# Shaping a minibinder against an N-acetyltransferase

Our target is an N-acetyltransferase from Actinomycetes.

Target sequence: MEPSSRASGVRLLHDDDRDRYVALDGDEVVGVLYYGDEPSEEPTVRDLRSTVVAPERNGEGIGSTLVRFALDDVRRRGLMARPTCWFVRGWIQRHRVYADLLAEPSRERTQADPDDERNETL

Starting minibinder: SEEEEERERRRLLRALRALRAAFQRINPEQAEQVKHNIEDMRRNRFSLEEMAEMFEIMSMFYERALAQ

Computed backbone of the complex, before any changes:
């Protein structure tokens, strides 16, 4: 079986006017990745803020395809990225080839958030 | 402006009404995904326009899913 990332007939579009990347199946929107740019940093940081995929298409790789498209666009434009979206954060952990684009880890929750268990295999 | 803000509020309310109708029929995993997206919007301080767009997209997605 081939991966379905491109074979699902999904077309990708950068909707620059609305700060988003869009996945289309024909004329139908099936996924969106919304961002915001922080131009006060050099290079500009593109904050990847929210990812939504049509739930009946979950597991087809549309979210992964959107994130990859966005990060490739960030690289092409000479920007950096910040993954504040929960999905993008997890995705980059599995695709470390894109880690060079990360601005700086926010370290926003380094204080003791997940210290509630004894981390014995859990 | 106030007129633009009022228009975006009405847009947001329509989208929320539609999403609420679908939300009563989606499964728990889908509901959790919606919750995550709302938390992301709140944490990132989305504007009224941004929230309206996101709720419109979510409501469209879940209405389509339920129609299948």

Every structure and effect we discuss is a computer prediction, and none has been confirmed by experiment.

## 1. H36R

We begin in the binder's second helix, where H36 rests against the target's W86, and substitute arginine. This is predicted to boost binding, so the mutant becomes the current lead. Arginine keeps the tryptophan contact and forms a salt bridge with target D115. Its longer reach may outweigh the cost of approaching the target's positive R118.

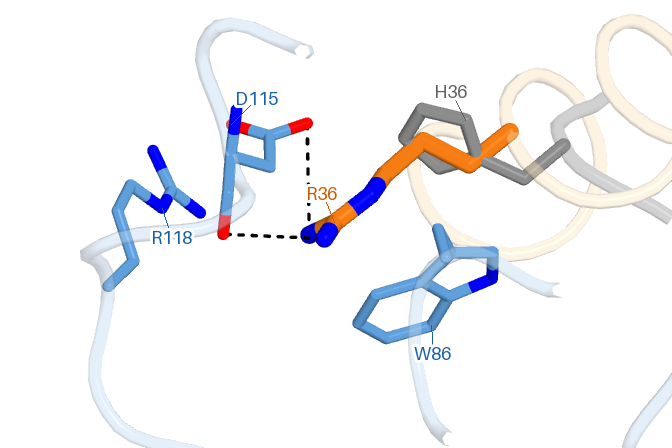
H36R near target W86, D115 and R118, with the old side chain gray, the new one orange and target residues blue. Dashes in these pictures mark polar contacts in a single prediction; the text counts only contacts that most of the models share.

## 2. D40L/R45G/F61Q

Now take three binder positions together. D40, in helix 2, hydrogen-bonds to the backbone of target W86; loop residue R45 grazes target R49; and F61, in helix 3, covers target V29, V30 and V52 through P55. Predicted affinity decreases sharply, and no reliable bound arrangement emerges. We cannot divide the blame from this mutant alone.

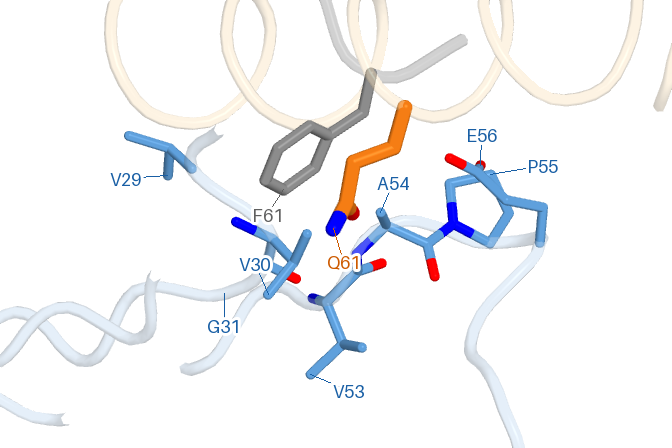
F61Q laid onto the earlier pose, near target V29, V30, V53 and P55.

## 3. A65I

Near the end of helix 3, binder A65 just brushes target P55 and E56. What does isoleucine do here? It is predicted to diminish binding. The larger side chain settles against both residues, but binder Q33 loses its hydrogen bond to target N58, so the added bulk may nudge neighboring contacts out of place.

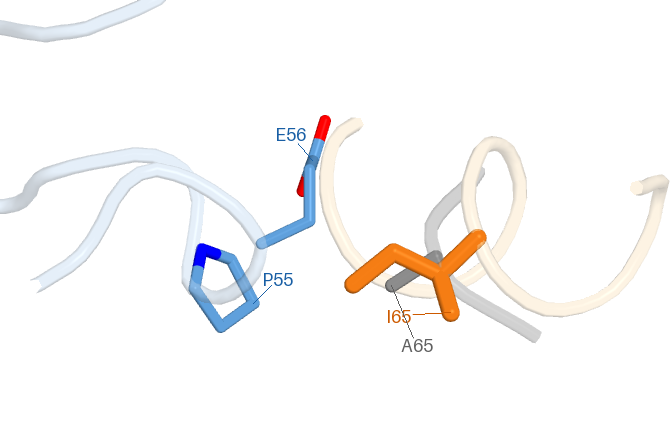
A65I beside target P55 and E56.

## 4. D40M

Binder D40 lies against target C85 and W86 and bonds to the latter's backbone. With methionine as the only substitution, predicted affinity decreases steeply, and the binder has no convincing placement. The likely reason is that a short carboxylate accepts a backbone hydrogen bond well, while a long, greasy side chain does not.

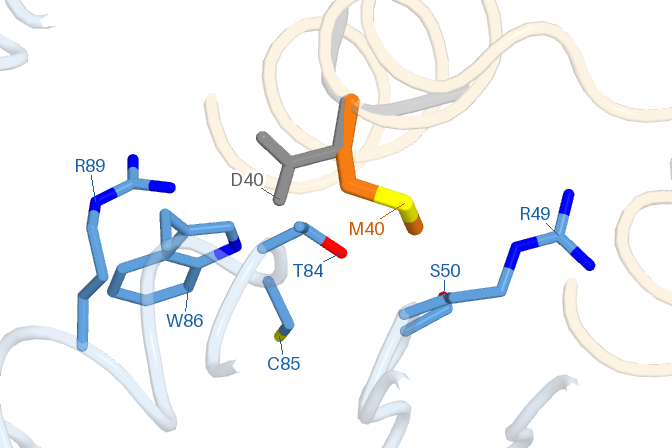
D40M laid onto the earlier pose, near target T84, C85, W86 and R89.

## 5. F46L

In the binder's loop between helices 2 and 3, F46 leans on target R49 and S50. Changing it to leucine is predicted to diminish binding. Leucine only skims target R49, which suggests that being hydrophobic is not enough and that the phenyl ring's reach and flat face matter.

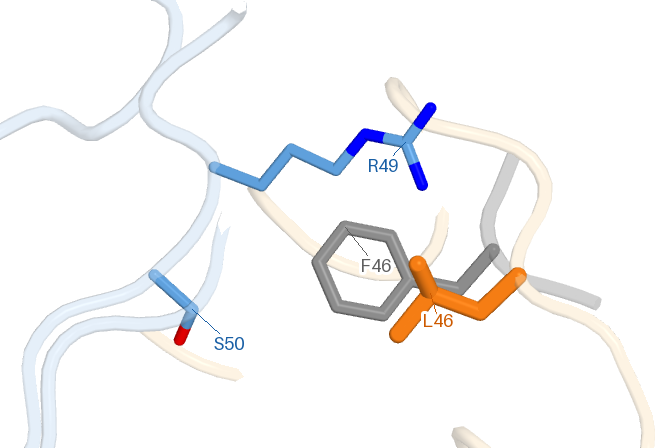
F46L next to target R49 and S50.

## 6. F61R

Here arginine replaces binder F61, the ring lying across target V29, V30 and V52 through P55. The result is a large decrease in predicted affinity. The binder shifts, the arginine ends up against target E56, and binder R64 loses its hydrogen bond to the backbone of target V29. A charged group probably makes a poor cover for this nonpolar patch.

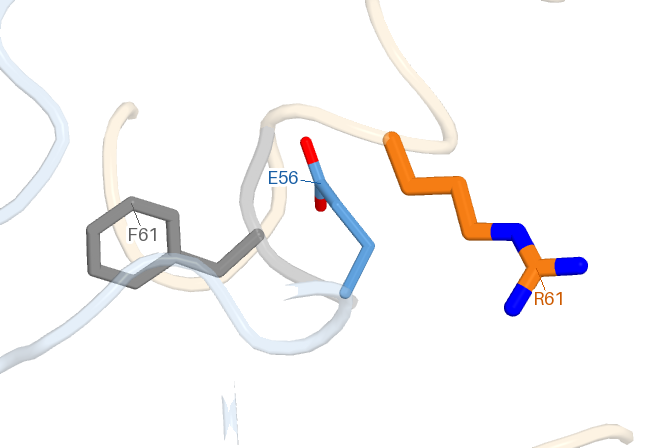
F61R and target E56, with the old binder laid onto the new pose.

## 7. N44S

Back in the loop, binder N44 makes only glancing contact with target R49 and T84, and we shorten it to serine. Predicted affinity increases, and N44S joins H36R in the current lead. Serine nestles against target R49 and binder F46 reaches target Y34, although binder E50 loses its salt bridge to target R49 and approaches target D19. Perhaps the smaller residue lets the loop sit more comfortably.

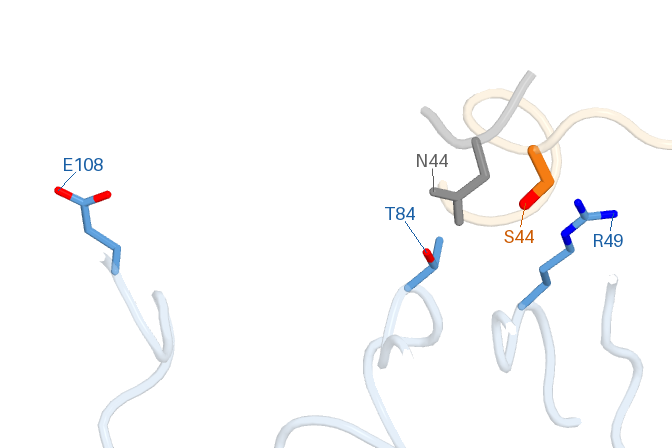
N44S with target R49, T84 and E108.

## 8. R36L/M41A/E50N

In the current lead, R36 rests on target W86, M41 in helix 2 hardly reaches target S50, and E50 in helix 3 sits near the similarly negative target D19. Together, the three substitutions are predicted to boost binding, and all are carried forward.

Leucine keeps the tryptophan contact, alanine makes no lasting contact, and asparagine lightly touches target Y34, R49 and S50. Binder D40 also gains a salt bridge with target R89. Relief of charge repulsion is a plausible explanation, but we cannot credit any one substitution.

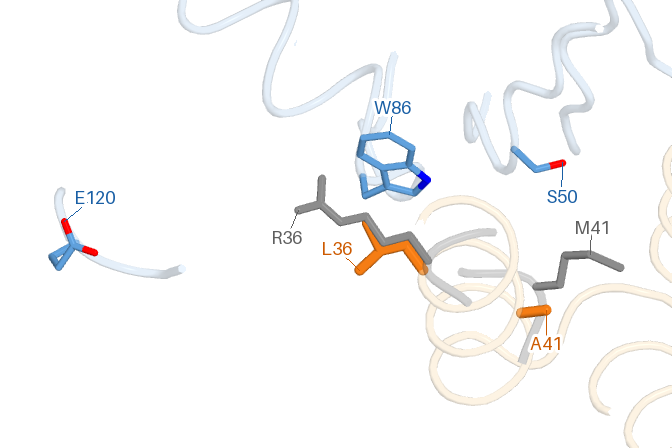
R36L and M41A with target S50, W86 and E120.

## 9. F61W

Suppose we enlarge binder F61 to tryptophan, over the target's patch around V29, V52 and P55. Predicted affinity decreases. The new ring keeps the old contacts, adds target G31 and hydrogen-bonds to the backbone of target V29, so the local picture does not explain the loss. The cost may lie farther away, where binder D40 gives up its salt bridge with target R89.

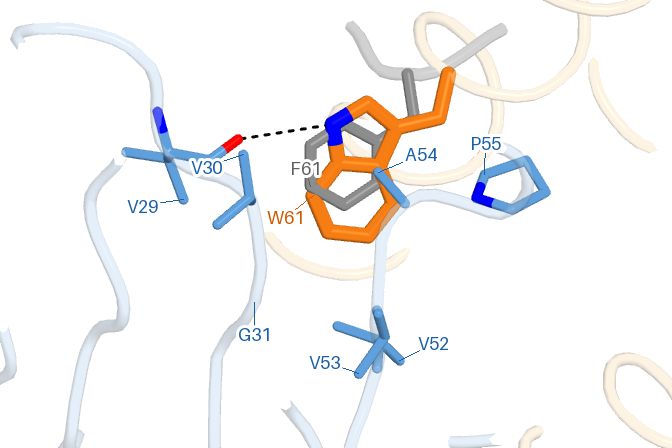
F61W with target V29 through G31 and V52 through P55.

## 10. M60Y/F61Y/R64H

These three substitutions cluster in the binder's third helix. M60 touches target V29, F61 fills the valine-rich patch, and R64 pairs with target E28 and E56. The combination is predicted to diminish binding greatly, leaving no trustworthy complex to inspect. Burying tyrosine's hydroxyl could be costly, as could losing arginine's charge, but the effects are not separated.

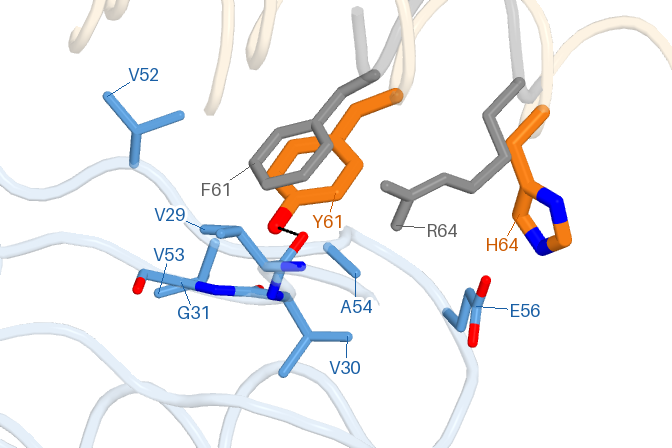
F61Y and R64H near target V29, V30, V52 and E56.

## 11. D40W/M54V/M60W

This mutant alters two binder helices. D40 engages target T84 through W86 and R89, M54 lies on target Y34 and S50, and M60 meets target V29. We see predicted affinity decrease drastically, with no dependable docking. Given what D40M does, losing the aspartate may be enough, though the other substitutions could contribute.

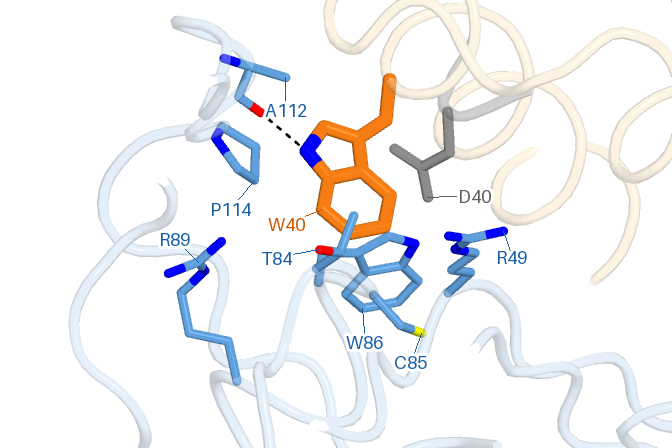
D40W near target T84, C85, W86 and R89.

## 12. F46W

Binder F46 now sits against target R49 and T84, and tryptophan takes its place. That is predicted to diminish binding severely. The bigger ring contacts target R49 and S50, while binder D40 loses its hold on target T84, C85 and the W86 backbone. With leucine also unfavorable, this site appears to fit phenylalanine's size and shape.

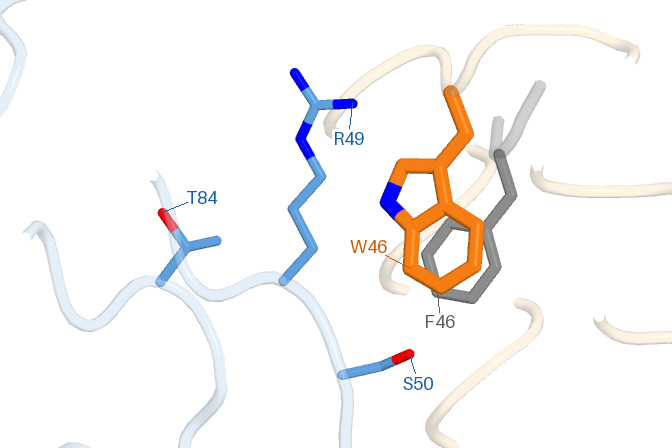
F46W beside target R49, S50 and T84.

## 13. L36R

Binder L36 lies on target W86, and this mutant restores arginine while keeping M41A and E50N. Predicted affinity increases, making this the current lead. Arginine still rests on the tryptophan, and in the binder's loop S44 and R45 engage target R49.

Notice that leucine apparently rode along with helpful companions in mutant 8. Notice too that the salt bridge to target D115 does not return, so it cannot be the general explanation for arginine's advantage.

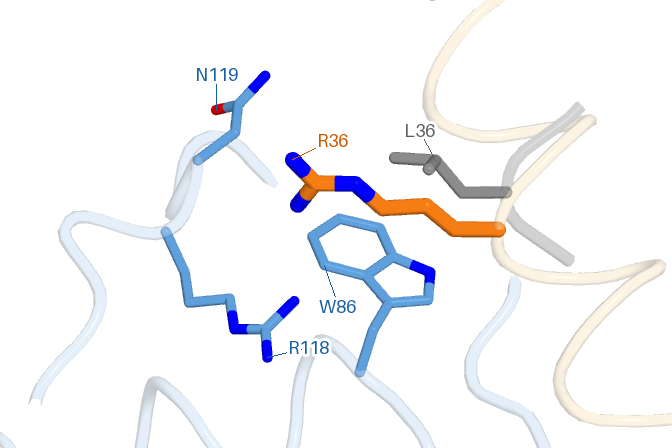
L36R near target W86, R118 and N119.

## 14. M58L

In helix 3, binder M58 touches target V52. Exchanging it for leucine is predicted to diminish binding. Leucine meets the same valine, but helix 2 rearranges its contacts: binder N37 and D40 bond to target S50, and D40 leaves the backbone of target W86. A branched side chain may seat the helices differently from flexible methionine.

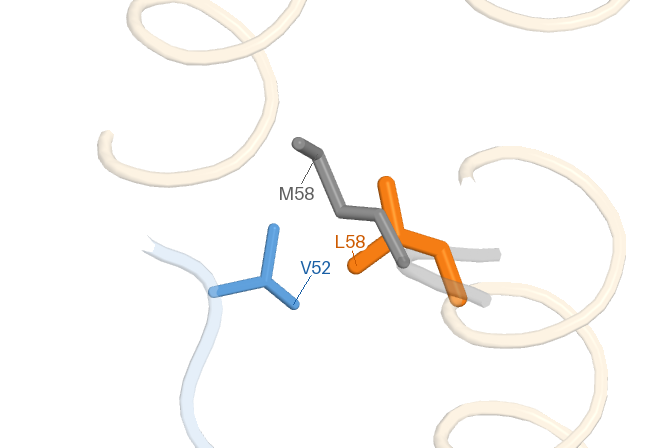
M58L against target V52.

## 15. N37A/E53D/R64K

Binder N37, in helix 2, only grazes target S50 through V52 and W86. In helix 3, E53 forms salt bridges with target R18 and R20, and R64 with target E28 and E56. With all three substituted, predicted affinity decreases. Lysine preserves both pairings, whereas aspartate keeps target R20 and Y34 but loses R18. Its shorter reach is one possible cause, untested on its own.

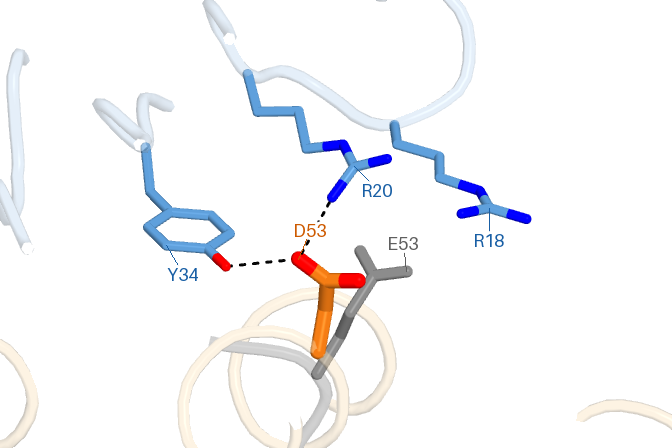
E53D with target R18, R20 and Y34.

## 16. D40V/N50R/R64K

Here the binder's D40 holds the backbone of target W86, its N50 bonds to target D19 and touches Y34, and its R64 pairs with target E28 and E56. Replacing them is predicted to diminish binding markedly, and the complex becomes too uncertain to read. Valine's side chain cannot accept a hydrogen bond, so position 40 is again a suspect, though not the only one.

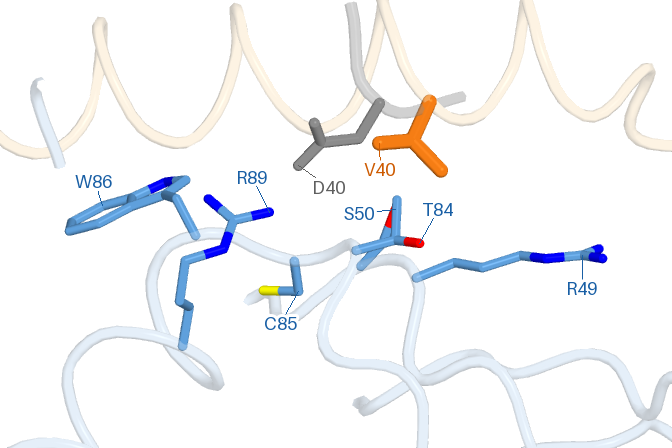
D40V near target T84, C85, W86 and R89.

## 17. R36E/R45K/I57V

Binder R36 rests on target W86, R45 forms a salt bridge with target E38, and I57, in helix 3, contacts target V32. Under these substitutions, predicted affinity decreases dramatically. Glutamate and valine make only faint contacts, and lysine keeps a backbone hydrogen bond with target R49 but loses the salt bridge. Binder D40 also loses its bond to target W86. Several weakened contacts probably add up.

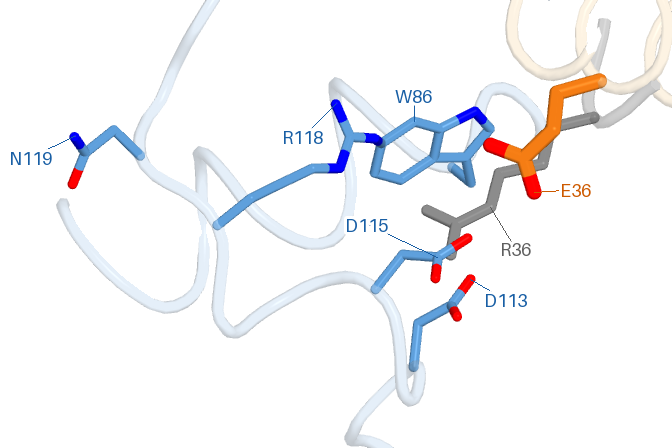
R36E with target W86, D113, D115 and R118.

## 18. I57T

Consider binder I57 alone, sitting on target V32 and changed to the smaller, polar threonine. This is predicted to diminish binding. Threonine hydrogen-bonds to target Y34, but the valine contact disappears and binder E53 loses its own bond to that tyrosine. We seem to trade one hydrogen bond for another while giving up nonpolar packing.

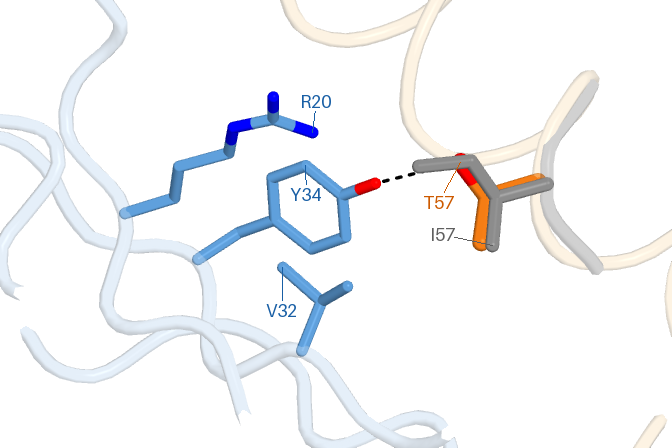
I57T among target R20, V32 and Y34.

## What this target wants from a binder

The best design overall is mutant 13, which carries H36R/M41A/N44S/E50N. Its predicted affinity increases greatly over the start, and its interface is modelled with confidence.

Final sequence: SEEEEERERRRLLRALRALRAAFQRINPEQAEQVKRNIEDARRSRFSLENMAEMFEIMSMFYERALAQ

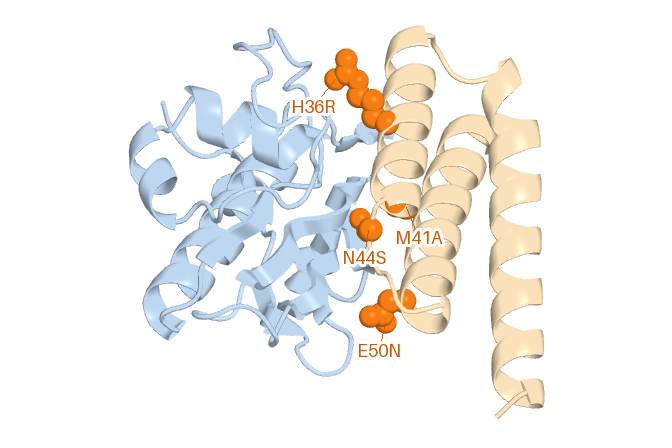
The final complex, with the target pale blue, the binder pale orange and side chains that differ from the start as orange spheres.

The predictions favor three binder anchors: aspartate at 40 for the backbone of target W86, phenylalanine at 46 against target Y34 and R49, and phenylalanine at 61 on the valine-rich patch. Around them, they favor arginine at 36 over target W86, a small serine at 44, isoleucine at 57 on target V32 and flexible methionine at 58 on target V52.

Support for binder A41 and N50, and for keeping the salt bridges of binder R45, E53 and R64, is less direct, because those positions change only in combination.

Finally, the predictions argue against a hydrophobic residue at binder position 40, arginine at 61, larger rings at 46 or 61, and added bulk at 65. When a substitution gains a local contact, look at what it costs across the rest of the interface.